The target is a carboxypeptidase regulatory-like domain-containing protein from Planctomycetaceae, and the binder is a minibinder of 72 residues.

Target sequence: MKRHFYILLITVSVITGCEGRTKIAGTVADGTGTLIENAQVKLKTNDPDFTEENQFVSECTTEADGEFDVAITHQPSSSLKLTFSVIKDGYKPHTEEIDAGYFDDNRKVTLEKK

Starting binder sequence: SNRYPTLADFNKAMRVNFVAKGLAKEFDAVVAKGDGDAERVLDALRELAKTSPQADFVMKVVYQLINWMEQQ

Predicted complex (target, then binder):
């Protein structure tokens, strides 16, 4: 009830069209193309009106097929920046600045071993 | 995935930002009108944005609550 009810409410709000949205979905792999499970994926806003602890955050871990999906609904803005990061023990972190409104649902992230 | 496991935790965290904006009393009224219900807090925040000189900030908190509700 709780998740389905909130999903319906939020879907209606997005359909009325006054929000901005940033979404990245895709896969994480190593340099040989082997998919990486349990990588920590995070999308976070960098808004000076909030403390670091209170930034908007979407996060997940990659599935067995290396897949992830992170998204944030935010104010419409041409200047809001976000940070996209992918972290897995034994690999160099992937960190990237994202402009608000970025959308990619077929993103390929390759991690390099330390 | 829940930095704020409950609505009360969310409200407590957001109050810090409202204090910094000089809007603590307004936010306390929002929380009271919400009566422990996220949809009512959302509606009260939207009403506050209609009259506040800091409407842009209040609307950012509206979007934060929407994201919190999606994560529940």
């Amino acid at each position: 009830m709780k998740r389905h009810f909130y999903i319906l409410l939020i879907t209606v709000s997005v359909i009325t069209g006054c929000e901005g949205r940033t979404k990245i979905a895709g896969t994480v792999a190593d340099g040989t193309g082997t998919l990486i499970e349990n990588a920590q994926v995070k999308l976070k806003t960098n808004d000076p009106d909030f403390t670091e602890e209170n930034q908007f955050v979407s996060e997940c871990t990659t599935e067995a097929d290396g897949e992830f999906d992170v998204a944030i609904t935010h104010q419409p803005s041409s200047s809001l920046k976000l940070t996209f990061s992918v972290i897995k023990d034994g690999y160099k972190p992937h960190t990237e600045e994202i402009d608000a409104g970025y959308f990619d649902d077929n993103r390929k992230v390759t991690l390099e071993k330390k | 995935s829940n930095r704020y496991p409950t609505l009360a935790d969310f409200n407590k965290a957001m109050r810090v930002n409202f204090v910094a904006k000089g809007l603590a009393k307004e936010f306390d009224a929002v929380v009271a009108k919400g009566d422990g219900d996220a949809e009512r807090v959302l509606d009260a925040l939207r009403e506050l944005a209609k009259t506040s000189p800091q409407a842009d900030f209040v609307m950012k908190v509206v979007y934060q609550l929407i994201n919190w509700m999606e994560q529940q």

The site centres on target residues D47 to V57, a stretch that mixes acidic, polar and aromatic side chains, together with I72 to P76 and a patch around E19. The binder meets it mainly through its N-terminal loop and helices 1 and 4. Nothing here is measured: the structures are predicted, and every binding outcome is inferred from them. Each variant is compared with its parent, the best design up to that point, and a mutation is carried forward only if it improves on that parent.

## Variant 1: A13V

A13V enlarges a binder helix 1 residue whose backbone hydrogen-bonds to target N54. The modelled interaction gets weaker. Valine rests against N54 without the hydrogen bond, which suggests that its branched side chain hinders the close approach alanine allows.

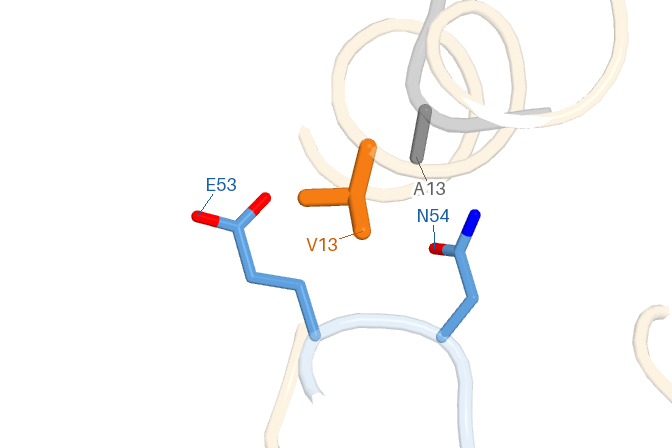
A13V, with the old side chain in gray, the new one in orange, and target E53 and N54 in blue. The close-ups each come from a single predicted structure, whose polar contacts are dashed; some don't hold up in repeat predictions, and the text doesn't count them.

## Variant 2: Y63A

On binder helix 4, Y63A removes a ring that lies against target E19, F56, H74 and Q75, along with a hydrogen bond to the C18 backbone. This is expected to reduce affinity greatly. Alanine reaches only F56 and H74, probably leaving much of this surface uncovered.

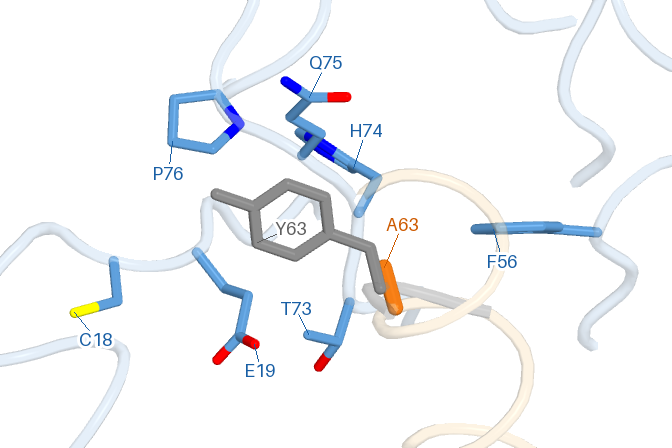
Y63A among target C18, E19, F56, H74 and Q75.

## Variant 3: R3Q

R3Q replaces an arginine in the binder's N-terminal loop that hydrogen-bonds to the target backbone at E53 and Q55 and touches V57. The variant comes out ahead in the prediction and becomes the parent. Glutamine bonds to the backbone at Q55 and V57, while binder Q64 loses its bond to the target N54 backbone. An amide both donates and accepts hydrogen bonds, which may suit this exposed main chain.

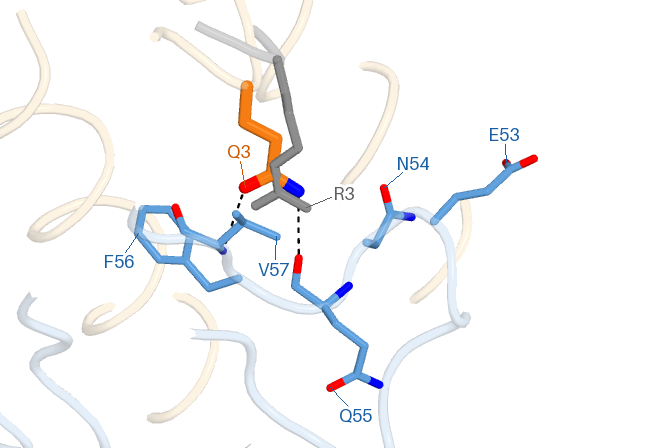
R3Q beside target residues E53 to V57.

## Variant 4: Q3Y

Q3Y puts an aromatic ring in place of the glutamine bonded to the target backbone at Q55 and V57. The result is a poorer predicted binder. Tyrosine finds no lasting contact, and although binder Q64 regains its bond to target N54, helix 4 packing shifts. The lost loop anchor is the likely cause.

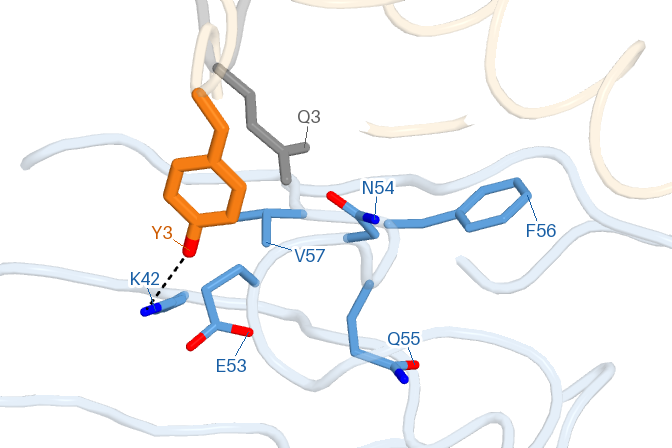
Q3Y with target K42 and E53 to V57.

## Variant 5: Y63N

Y63N substitutes a small amide for the binder tyrosine, which in this parent bonds to the target C18 backbone and contacts E19 and T73 to P76. The modelled interaction gets much weaker. Asparagine retains only T73 and H74, and seems too short to span the patch.

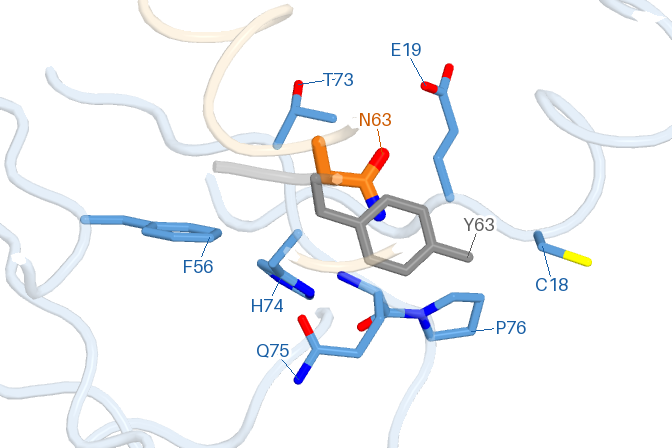
Y63N with target C18, E19 and T73 to P76.

## Variant 6: Q64W

Binder Q64, on helix 4, sits against target F50 and F56, and Q64W gives it a large indole. The mutation is expected to hurt. Tryptophan keeps those neighbours, adds target T45, N54 and Q55, and hydrogen-bonds to Q75, but binder Y63 loses touch with target T73. The richer contacts do not explain the result, though the bulk may disturb nearby packing.

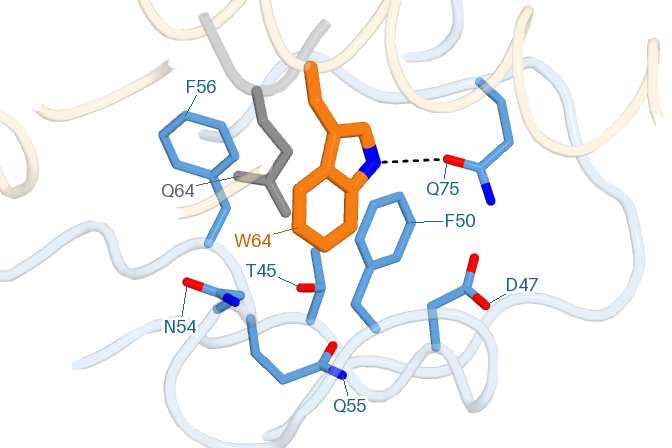
Q64W among target T45, F50, N54, Q55, F56 and Q75.

## Variant 7: N67S

N67S shortens a binder helix 4 residue that contacts target F56, I72 and T73 and bonds to the T73 backbone. It comes out behind in the prediction. Serine preserves the bond but no longer reaches F56 or I72, and binder Y63 parts from target T73. Asparagine therefore appears to contribute packing as well as hydrogen bonding.

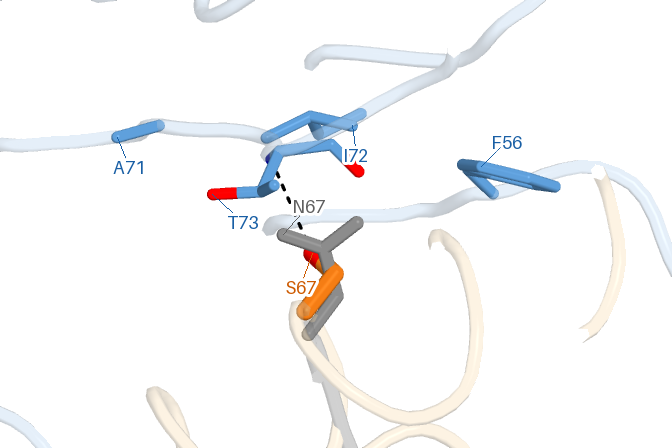
N67S near target F56, I72 and T73.

## Variant 8: Q64Y

Q64Y places a phenol where the binder glutamine meets target F50 and F56. Predicted affinity falls. Tyrosine adds target T45 and H74, but binder M14 and Y63 lose target N54 and T73 respectively, and binder E70 ends up near the similarly charged target E19. Accommodating the ring may cost more than its contacts return.

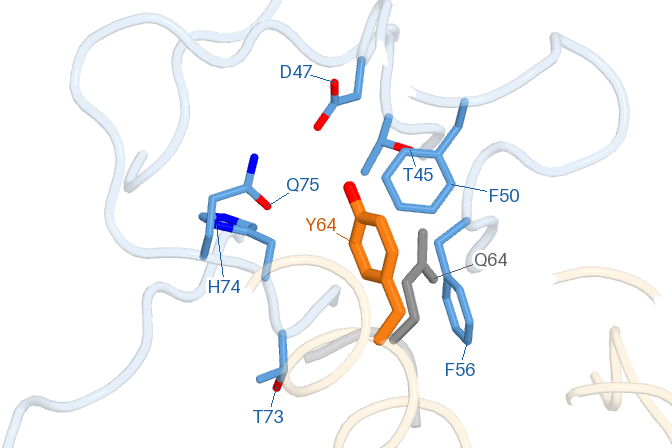
Q64Y with target T45, F50, F56 and H74.

## Variant 9: K21Y

K21Y removes the charge from a binder helix 1 lysine that forms a salt bridge with target D49. This variant is a poorer predicted binder than its parent. It docks differently, with the tyrosine only grazing target V12, so the salt bridge plausibly helps set the binder's orientation.

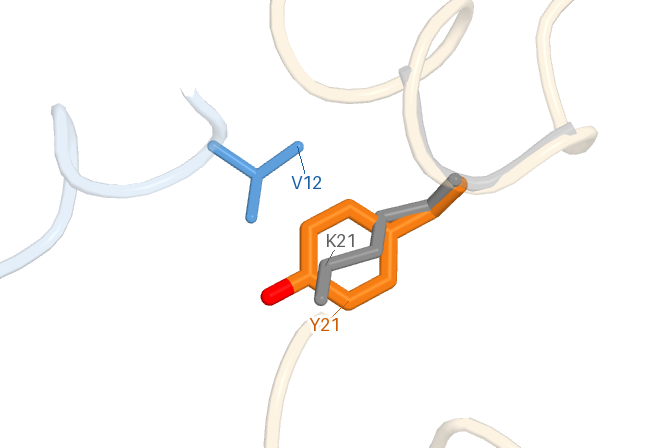
K21Y near target V12, with the old binder overlaid on the new pose.

## Variant 10: Q3F

Q3F exchanges the binder amide that holds the target backbone at Q55 and V57 for a nonpolar ring. The variant falls far behind in the prediction. Phenylalanine makes no consistent contact, and the restored bond from binder Q64 to target N54 does not compensate. A side chain unable to hydrogen-bond is presumably a particularly poor partner for exposed backbone.

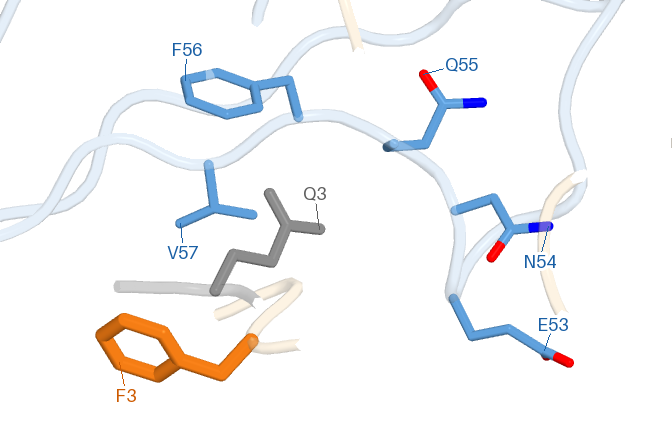
Q3F alongside target E53 to V57.

## Variant 11: Q3S

Q3S keeps binder position 3 polar but shortens the side chain that reaches target Q55 and V57. It is expected to reduce affinity. Serine has no stable hold on the target, and binder Q71 loses target F56, although binder Q64 again bonds to target N54. Polarity apparently needs enough length to be useful here.

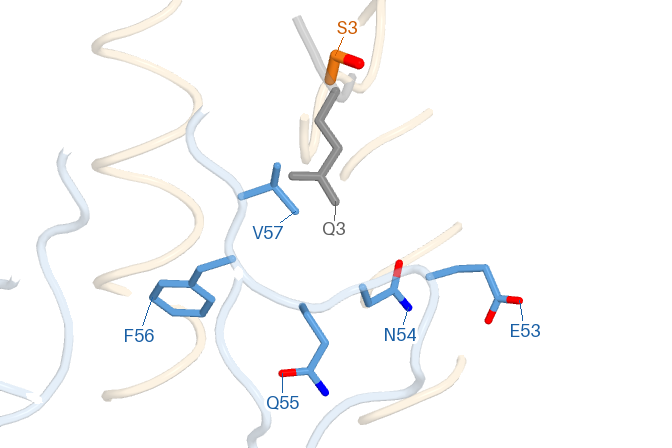
Q3S and the target segment from E53 to V57.

## Variant 12: Y63E

Y63E introduces an acid where the binder tyrosine engages target C18, E19 and T73 to P76. The outcome is a far poorer predicted binder. Glutamate touches E19, F56 and H74 and bonds to Q75, but loses the C18 bond and brings its negative charge close to E19. Repulsion probably compounds the loss of the ring.

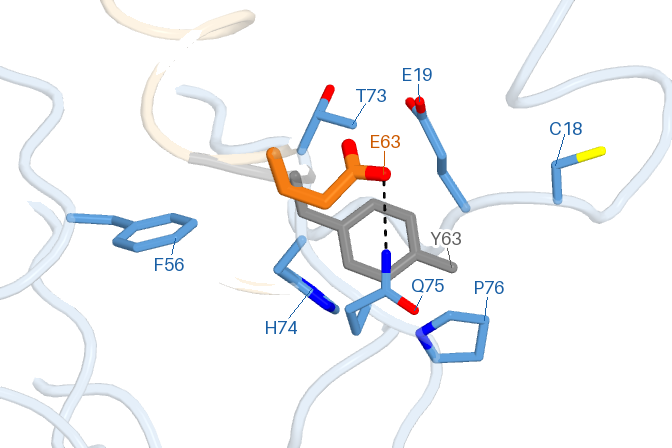
Y63E among target C18, E19, F56, H74 and Q75.

## Variant 13: M14Q

On binder helix 1, M14Q turns a methionine resting against target N54 into a polar residue of similar length. The modelled interaction weakens. Glutamine leaves N54 and merely brushes target F50, suggesting that methionine's flexible, nonpolar chain fills this space better.

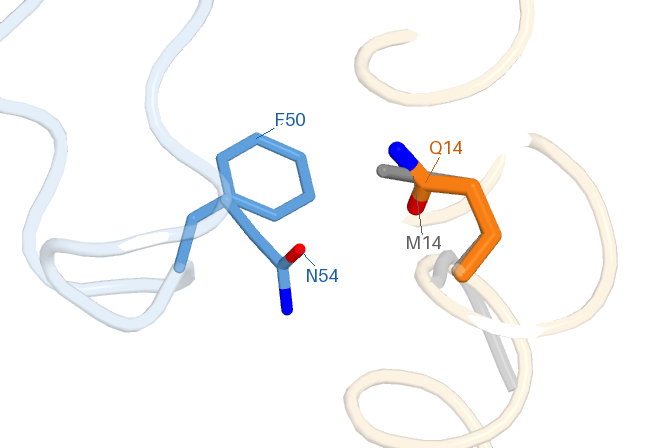
M14Q beside target F50 and N54.

## Variant 14: Q64L

Q64L offers a hydrophobic side chain to target F50 and F56, the binder glutamine's neighbours. The change is expected to hurt. Leucine keeps only F56, which gains contact with binder Y63 but loses binder N67 and Q71. With the aromatic replacements, this suggests that a slender, polar side chain fits best here despite the nearby rings.

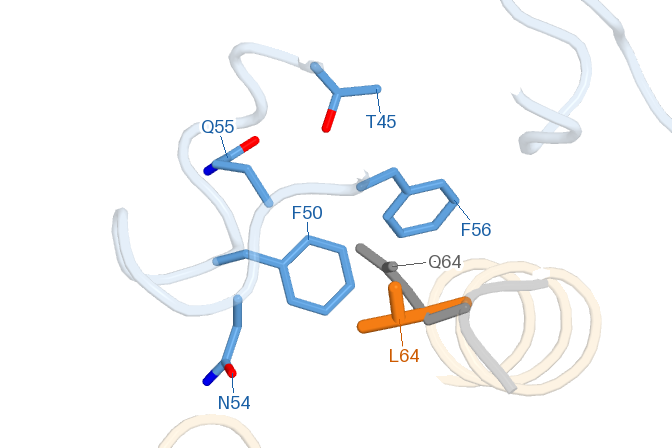
Q64L with target F50, N54, Q55 and F56.

## Variant 15: K60R

K60R conserves the charge of a binder helix 4 lysine that forms salt bridges with target D47 and D49 and lies against F50 and Q75. Predicted affinity drops sharply. Arginine keeps the salt bridges but loses the packing against D47 and F50, and binder F57 separates from target D49. Shape seems to matter alongside charge, with the broad guanidinium fitting less snugly.

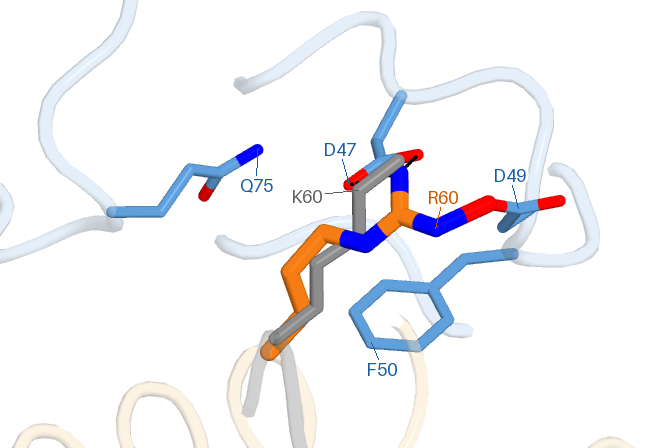
K60R among target D47, D49, F50 and Q75.

## Variant 16: N17D

N17D converts an amide to a carboxylate on binder helix 1, where asparagine touches target F50 and bonds to the T51 backbone. The mutation is expected to enhance affinity greatly, and it is kept. Aspartate retains these contacts and adds hydrogen bonds to the target T51 and N54 side chains. Binder Q3 gains a bond to the target backbone at E53, as does binder Q64 at N54 and Q55, although some helix 4 packing is lost. The carboxylate, a strong acceptor, may organize this target segment for the surrounding binder residues.

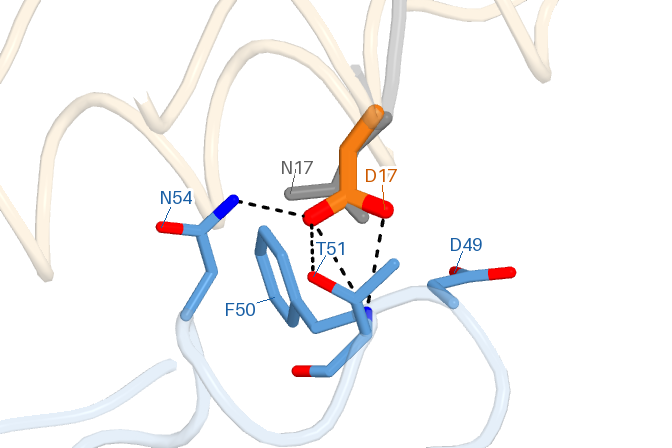
N17D with target D49, F50, T51 and N54.

## The final design

The best design overall carries R3Q/N17D. It is a far better predicted binder than the starting design, and its interface is modelled with confidence.

Final binder sequence: SNQYPTLADFNKAMRVDFVAKGLAKEFDAVVAKGDGDAERVLDALRELAKTSPQADFVMKVVYQLINWMEQQ

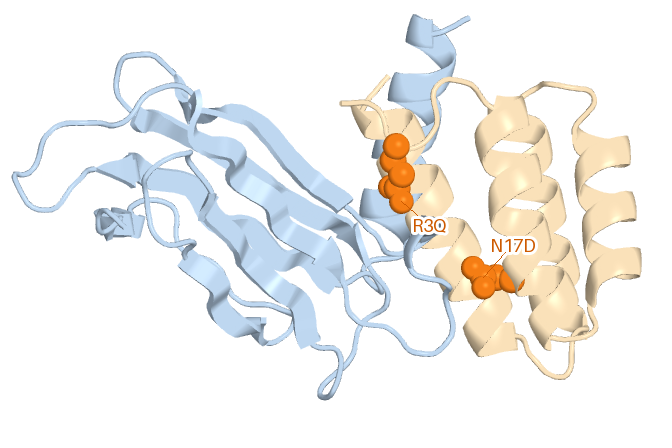
The final complex, with the target in pale blue, the binder in pale orange and the R3Q/N17D side chains as orange spheres.

The predictions favor a binder that hydrogen-bonds along target T51 to V57. Aspartate at binder position 17 engages target T51 and N54, while glutamines at binder positions 3 and 64 reach the target backbone. Aromatic residues fare worse at either glutamine, as do serine or arginine at 3 and leucine at 64.

Around this network, the models prefer binder Y63 for its broad packing, K60 for its charge and slim shape beside target D47, D49 and F50, and binder K21 for its salt bridge to target D49. They also favor keeping the binder's small A13, nonpolar M14 and amide-bearing N67. The largest predicted penalties, and so the changes most worth avoiding, are a small or acidic residue at 63, arginine at 60 and phenylalanine at 3.